# Shaping a nanobody against a bacterial PH domain

The target is a pleckstrin homology domain-containing protein from Bacillaceae.

Target sequence: MKRISSQSYFTVKRRIEWNKQYSVEVQHSLDLFEDKIVTSSQSFFLKDVFDLSYKPFSTGTGILYLHTNQGVFPFQIQSNPQDFIEAFRVLK

Starting nanobody: QVQLQESGGGLVQPGGSLRLSCAASGSISDLDEMGWYRQPPGKQREWVATIDSDGDTRYADSVKGRFAISRDNAKNTVYLQMNDLKPEDTAVYYCNALLLLEPSWGQGTQVTVSS

Modelled complex:
């Protein structure tokens, strides 16, 4: 199985240590294959991913949305997903 | 969370048309996207169309050329114009809105295409 494209995304964990609260960003990837998209927590058959859309923020971050048969899944990103989206569209 | 209410569903003959409306509880100009999904009887929910904050639209292949999504920011409403309806378009149609990490869904409106 050959990975065609990859998109970094992050999740935020809140930690409480020594009466301090702080946030830690944990990096993950969305990996595109010929027949699926694999996230850190699950896989989607490509036939079940209907569309990808992207909302950029002014701070250089944005949200990538996967439109699937299970609903819409948001992913916080810090790099432009255009190459990933274009690779996805070629396979559809 | 944006509250959404669909309307405009009904019974229509093959080849007919319907216009669905989705009224939002607040301004839609700030939403990342709005769109329509549908759930045919006994099947999983499937994507139909989206319109983003720039007004760009995208459609499922099965509805391209027959359906048109649009929005009216002054009325905080998104529309789905459905033309040349077919029996396979029979479904409950759901409006959705995307803002950051929280998708919002309407309650659905039934469209039935039958002779």
């Amino acid at each position: 199985m050959k990975r065609i494209s990859s998109q970094s995304y992050f999740t935020v964990k809140r930690r409480i240590e020594w009466n301090k609260q702080y946030s830690v960003e944990v990096q993950h990837s969305l990996d595109l294959f010929e027949d699926k998209i694999v996230t850190s927590s699950q896989s989607f058959f490509l036939k079940d991913v209907f569309d990808l859309s992207y909302k950029p923020f002014s701070t250089g971050t944005g949200i990538l949305y996967l439109h699937t048969n299970q609903g819409v899944f948001p992913f916080q990103i810090q790099s432009n997903p255009q190459d990933f989206i274009e690779a996805f569209r070629v396979l559809k | 969370q944006v509250q959404l209410q669909e309307s405009g569903g009904g019974l229509v003959q093959p080849g007919g048309s319907l216009r669905l409306s989705c009224a939002a509880s607040g301004s839609i100009s700030d939403l990342d996207e709005m769109g329509w999904y549908r759930q045919p009887p006994g099947k999983q929910r499937e994507w139909v169309a989206t319109i983003d904050s720039d007004g760009d639209t995208r459609y499922a292949d099965s509805v391209k050329g027959r359906f048109a999504i649009s929005r009216d920011n002054a009325k905080n409403t998104v529309y789905l114009q459905m033309n040349d309806l077919k029996p396979e378009d029979t479904a409950v149609y759901y409006c959705n809105a995307l803002l950051l990490l929280e998708p919002s869904w309407g309650q659905g409106t039934q469209v039935t295409v039958s002779s």

The site spans strand residues of the target, including F50, D51, S53, K55, Y65, H67, V72 and P74, and the loop from N69 to G71. Every structure and binding outcome here is computed, not measured.

Mutations are always in the nanobody, which is numbered sequentially rather than by an antibody scheme. Each design is built on, and compared with, the working design: the best so far, initially the starting nanobody.

## 1. E33L, L99R, L100G, L101F

Nanobody E33 hydrogen-bonds to target S53 and H67. In CDR3, L99 grazes target Y65, L100 rests on F57 with a backbone hydrogen bond to Y65, and L101 lies against P74 and Q76. What follows from replacing all four?

Predicted binding is sharply reduced. L33 meets target Y65 and V72 and F101 keeps the old partners, but R99 makes no lasting contact and G100 only brushes P74. Nanobody D32 also loses target K55 and Y65. These combined losses may outweigh the new packing.

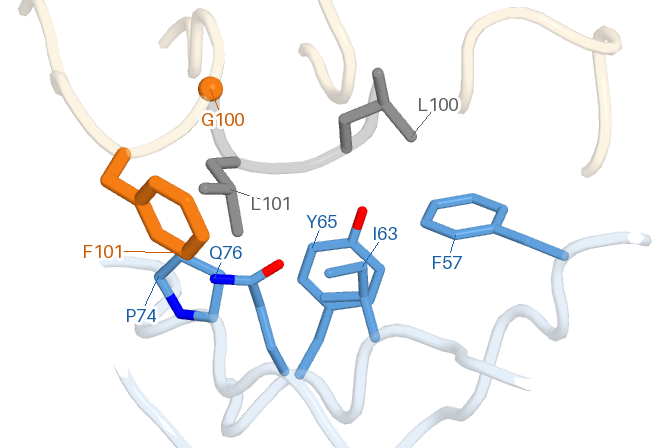
L101F and L100G near target F57, Y65, P74 and Q76, with old side chains gray, new ones orange and target residues blue. Only one of the repeated predictions is pictured each time, with dashes for its possible hydrogen bonds; the description keeps to bonds found in a majority of the models.

## 2. D32E, R58Q

In CDR1, D32 touches target K55 and hydrogen-bonds to Y65. In CDR2, R58 forms a salt bridge with target D51, though it lies near the like-charged R89. How do a longer acid and a neutral amide compare?

The design ranks far lower, with no reliable bound structure. Glutamine cannot form the salt bridge, and glutamate may overreach at 32.

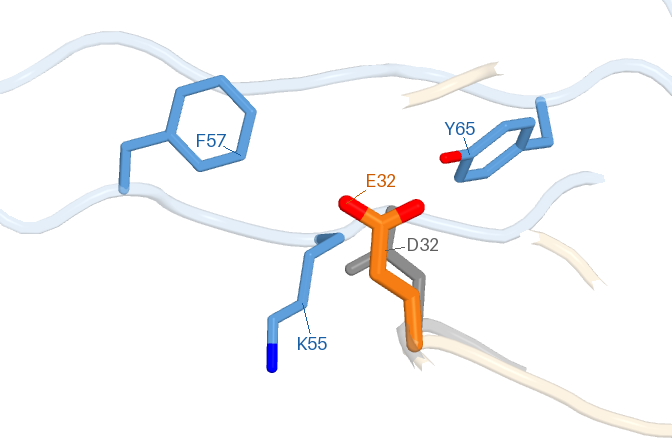
D32E, overlaid on the earlier pose, near target K55, F57 and Y65.

## 3. S29A, S53T, L100G, E102A

Nanobody S29 and E102 have no stable partners, its S53 hydrogen-bonds to target K55, and L100 covers target F57. What does the calculation make of these replacements?

It strongly disfavors them. G100 retains the backbone bond to Y65, but the F57 packing and the bond from 53 to K55 disappear. The alanines add no contacts, so uncompensated loss is a plausible cause.

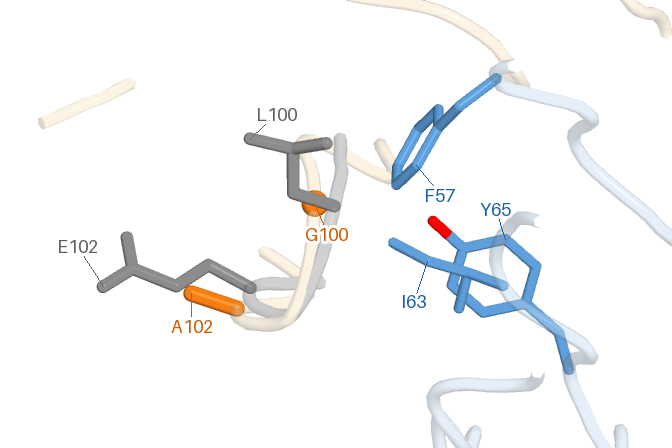
L100G and E102A beside target F57, I63 and Y65.

## 4. G55D, R58Y, L100G

Nanobody G55 has no regular target contact, while R58 pairs with target D51 and L100 with F57. How does predicted binding respond?

It is greatly reduced, and the placement becomes uncertain. Tyrosine lacks the charge that complements D51, although either accompanying mutation could contribute.

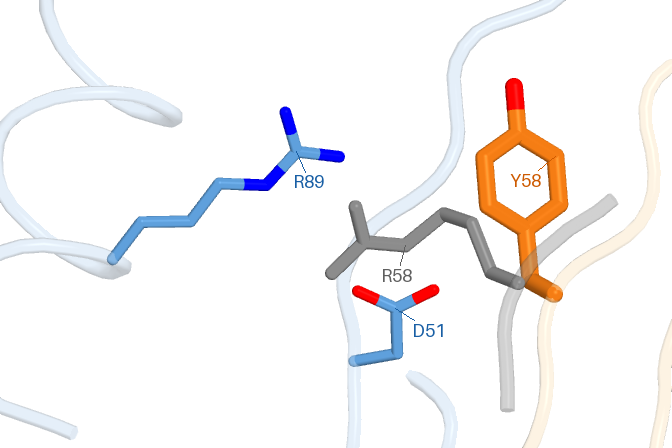
R58Y with target D51 and R89.

## 5. E33L, T50S, N96I

E33 bonds to target S53 and H67, while nanobody T50 and N96 only skim target H67 and V72, respectively. Where does a version with two added hydrophobic residues and a smaller hydroxyl side chain rank?

It ranks higher and becomes the working design. L33 packs against target Y65 and V72, I96 against G71 and V72, and S50 hydrogen-bonds to H67. Nanobody D32 gains a salt bridge with K55, and framework Y37 trades its H67 bond for the backbone of T68 and G71.

Covering nonpolar surface while still satisfying the histidine probably helps. E33L also appeared in design 1, so its company matters.

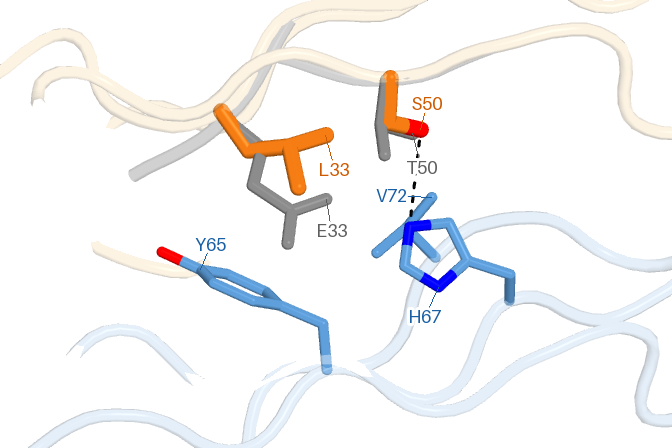
E33L and T50S near target Y65, H67 and V72, with the old nanobody overlaid on the new pose.

## 6. S53T, I96N, L100G

Nanobody S53 bonds to target K55, I96 covers target G71 and V72, and L100 now lacks a steady partner. What happens when asparagine returns alongside the other two mutations?

The design is heavily disfavored by the calculation and has no dependable pose. A polar amide may suit the surface around V72 less well than isoleucine.

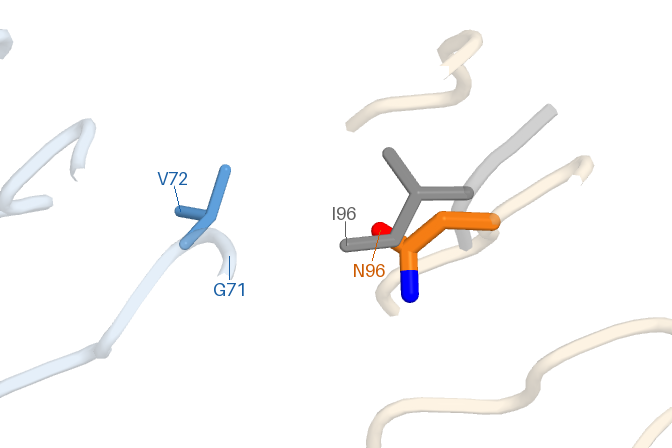
I96N beside target G71 and V72.

## 7. L33N, D54K, I96L, L101P

L33 sits on target Y65 and V72, I96 on G71 and V72, and L101 on P74 and Q76. Nanobody D54 lightly touches target K55. How is affinity expected to change?

A large reduction is predicted, with no convincing complex. N33 puts polarity on a hydrophobic patch and K54 may repel the target lysine, but the individual effects cannot be separated.

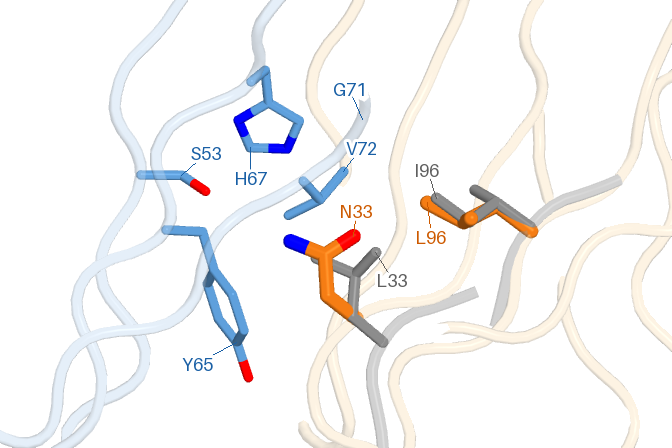
L33N and I96L, overlaid on the earlier pose, near target Y65, H67, G71 and V72.

## 8. D32E, S53T, L101R, E102A

D32 engages target K55 and Y65, nanobody S53 bonds to K55, and L101 contacts P74 and Q76. E102 has no stable partner. How does this set rank?

It ranks lower. E32 merely grazes target I63, Y65 and P74, T53 loses its bond, and R101 keeps only P74. Nanobody D52, D54 and D56 gain salt bridges to K55, but these apparently cannot offset the losses, which include L33's contact with Y65.

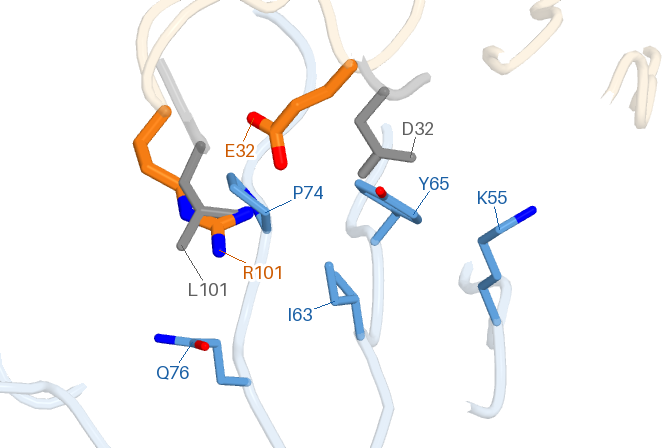
D32E and L101R among target K55, Y65, P74 and Q76.

## 9. D52S, R58H, L98G

Nanobody D52 lies against target K55, R58 reaches target D51 and S53, and L98 covers Y65 and P74. What is the effect of shortening all three?

Predicted binding is much reduced, and no trustworthy pose emerges. Mostly neutral histidine is probably a weak partner for D51, and glycine removes a hydrophobic side chain.

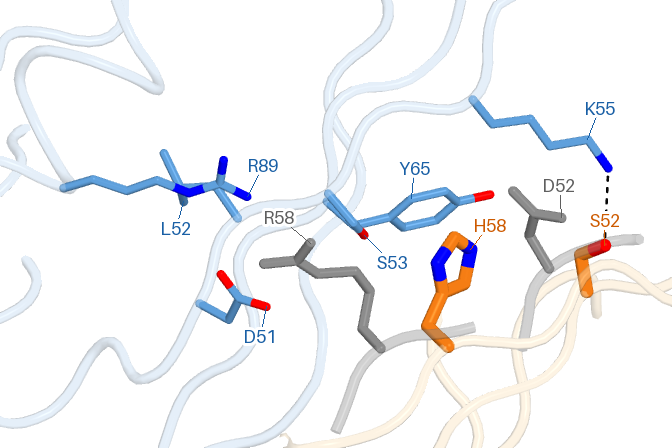
R58H and D52S near target D51, S53, K55 and Y65.

## 10. D32T, D52Y, S53K, R58Y

Nanobody D32, D52 and S53 all contact target K55, and R58 pairs with target D51. How does the calculation treat this redistribution of charge?

It disfavors the design by a wide margin, leaving the binding mode unresolved. Likely liabilities are the loss of R58's charge and a new lysine near K55 just as two acids leave.

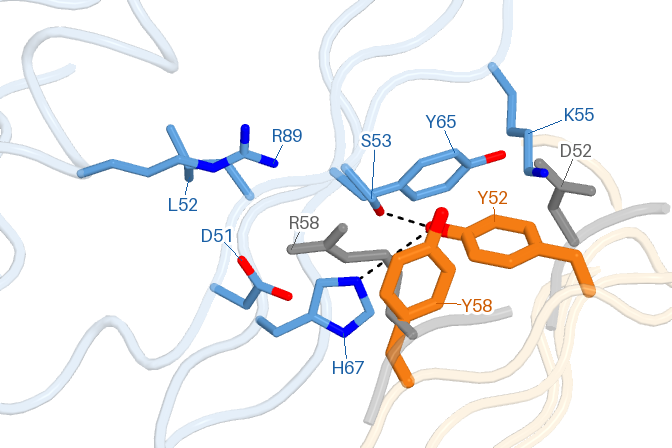
D52Y and R58Y near target D51, K55, Y65 and H67.

## 11. D32Y, L33I

D32 bonds to target K55 and Y65, while L33 nestles against Y65 and V72. What do a large ring and a leucine isomer do in CDR1?

The pair ranks far lower and cannot be placed with confidence. Tyrosine's bulk or isoleucine's branch near the backbone may disturb the fit, but no contacts are available to decide.

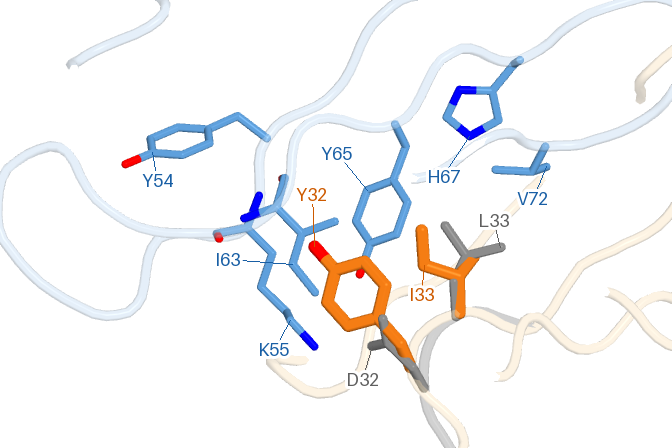
D32Y and L33I, overlaid on the earlier pose, near target K55, Y65 and V72.

## 12. L33A, S50Y, S53N, R58K

L33 covers target Y65 and V72. Nanobody S50, S53 and R58 bond to target H67, K55 and D51, respectively. What results from changing their sizes while conserving charge?

Expected affinity drops steeply, and the nanobody shifts. K58 preserves the salt bridge, and Y50 contacts target F50, D51 and H67, but A33 and N53 lose their partners. The large tyrosine may displace the nanobody while alanine leaves the hydrophobic patch less covered.

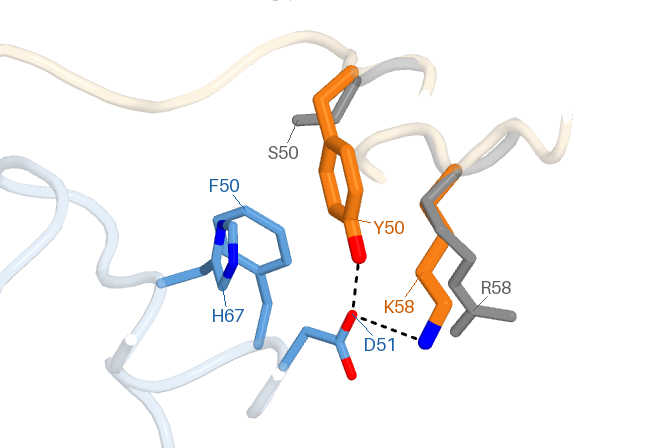
R58K and S50Y near target F50, D51 and H67, with the old nanobody overlaid on the new pose.

## 13. D32L, D52S, R58N, L101I

Nanobody D32 and D52 flank target K55, R58 pairs with D51, and L101 touches P74 and Q76. How does a design with neutral residues at all four positions fare?

It is strongly disfavored, with no credible predicted arrangement. Removing charged partners for both K55 and D51 probably costs too much, and L32 cannot inherit the side-chain hydrogen bond to Y65.

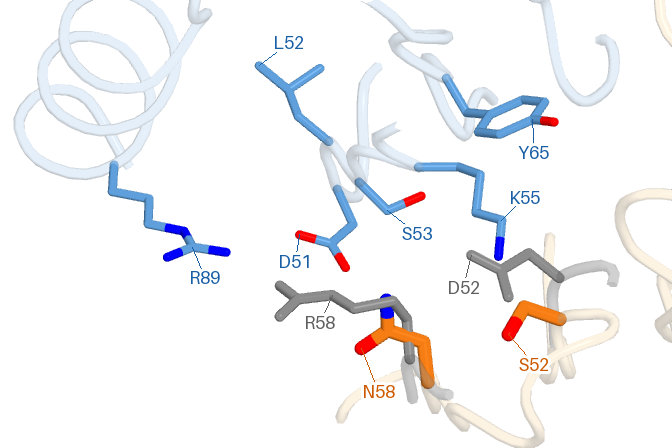
R58N and D52S beside target D51, S53 and K55.

## 14. L33K, D52Q, I96L

L33 and I96 share target V72, L33 also touches Y65, and nanobody D52 meets target K55. Which way does predicted binding move?

It falls substantially, and the pose is uncertain. Burying a lysine against Y65 and V72 is a likely penalty, though the other mutations may add to it.

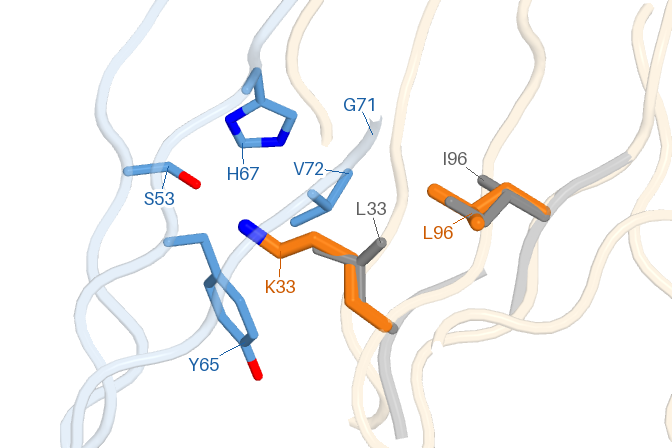
L33K and I96L, overlaid on the earlier pose, near target Y65, G71 and V72.

## 15. D32E, S50T, R58N

D32 bonds to target K55 and Y65, nanobody S50 to H67, and R58 to D51. Where do glutamate, threonine and asparagine leave the design?

It ranks much lower. E32 barely reaches Y65, T50 touches H67 without a hydrogen bond, and N58 only brushes target S53. Nanobody D52 and D54 pick up salt bridges to K55, which seem not to replace the lost bonds.

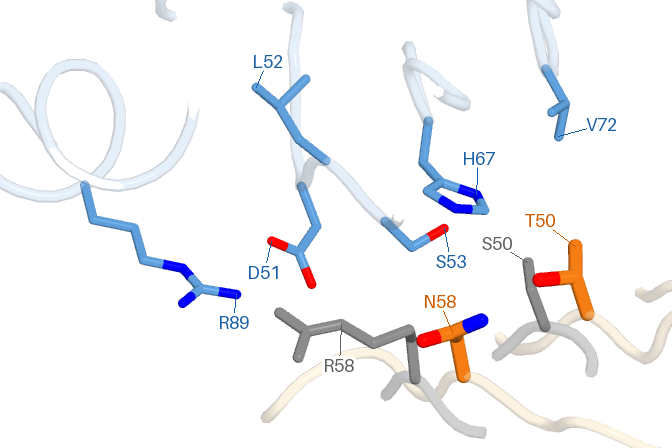
R58N and S50T near target D51, S53 and H67.

## 16. S29A, D32H, S53T, P103N

D32 engages target K55 and Y65, and nanobody S53 bonds to K55. Neither S29 nor CDR3's P103 holds a steady contact. How does this combination compare?

Predicted binding is improved, and this becomes the working design. H32 both hydrogen-bonds to target Y65 and packs against it. N103 lies on G71 and V72 and bonds to the V72 backbone, which proline's side chain cannot do. Framework Q44 and E46 gain contacts with target N69 and F50.

A29 and T53 have no lasting partners, so H32 and N103 are the likelier contributors, though neither is tested alone.

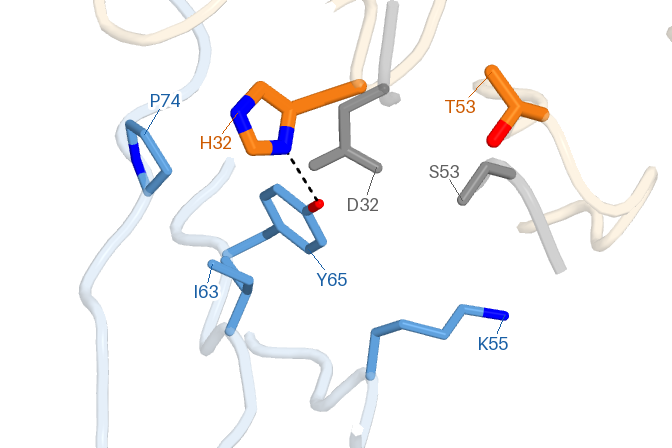
D32H and S53T near target K55, I63, Y65 and P74.

## 17. D52W, L100G

Nanobody D52 now forms a salt bridge with target K55, and L100 just brushes P74. What comes of a much larger residue at 52 and a minimal one at 100?

The pair is expected to enhance affinity and is carried forward. W52 spreads over target S53, K55, Y65 and H67, while G100 still only brushes P74. R58 gains a hydrogen bond to target S53.

The broad indole ring probably repays the lost salt bridge, since nanobody D54 and D56 supply charge to K55. Tyrosine at 52 in design 10 came with the loss of R58 and other changes. L100G may cost little now that the leucine no longer covers F57.

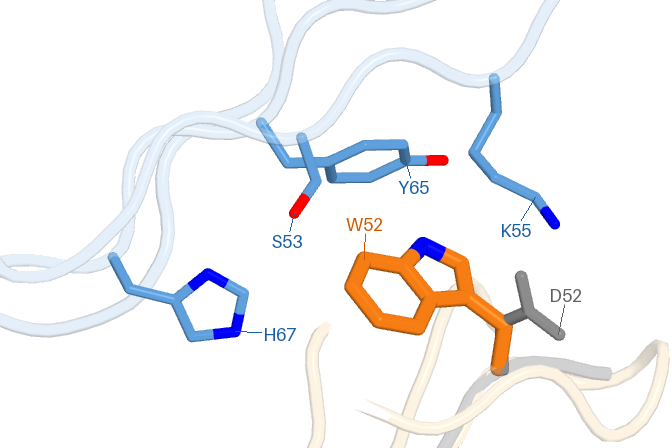
D52W with target S53, K55, Y65 and H67.

## What the predictions favor

Design 17 is the best overall, ranking far above the start with a confidently modelled interface. It carries S29A, D32H, E33L, T50S, D52W, S53T, N96I, L100G and P103N.

Final nanobody: QVQLQESGGGLVQPGGSLRLSCAASGSIADLHLMGWYRQPPGKQREWVASIWTDGDTRYADSVKGRFAISRDNAKNTVYLQMNDLKPEDTAVYYCIALLGLENSWGQGTQVTVSS

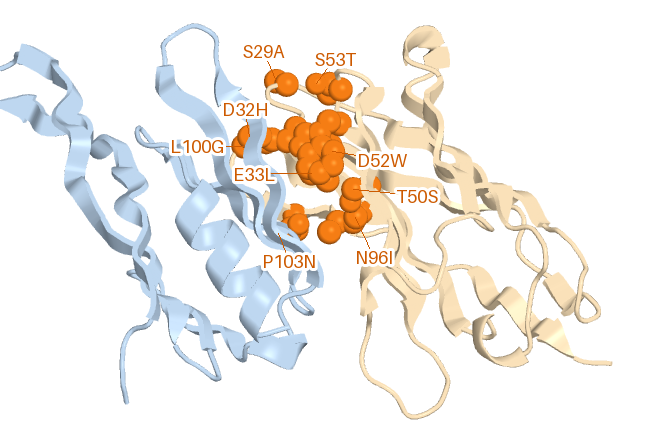
The final complex, with the target pale blue, the nanobody pale orange and side chains that differ from the start as orange spheres.

The predictions favor hydrophobic cover for target Y65, V72 and P74, supplied by nanobody L33, L98 and L101, with a broad aromatic at 52. Around this they favor well-fitted polar groups: histidine at 32 for Y65, a small serine at 50 for H67, and asparagine at 103 for the V72 backbone.

Arginine at 58 complements target D51, and acids at 54 and 56 complement K55. The framework matters too: nanobody Y37, Q44, E46, W47 and W105 engage the region around target F50 and T68 to G71.

Designs that replace R58, put glutamate at 32, shrink L33 or make it polar, or add lysine near target K55 all rank lower. These mutations always come with others, so they are patterns to avoid rather than proven individual penalties.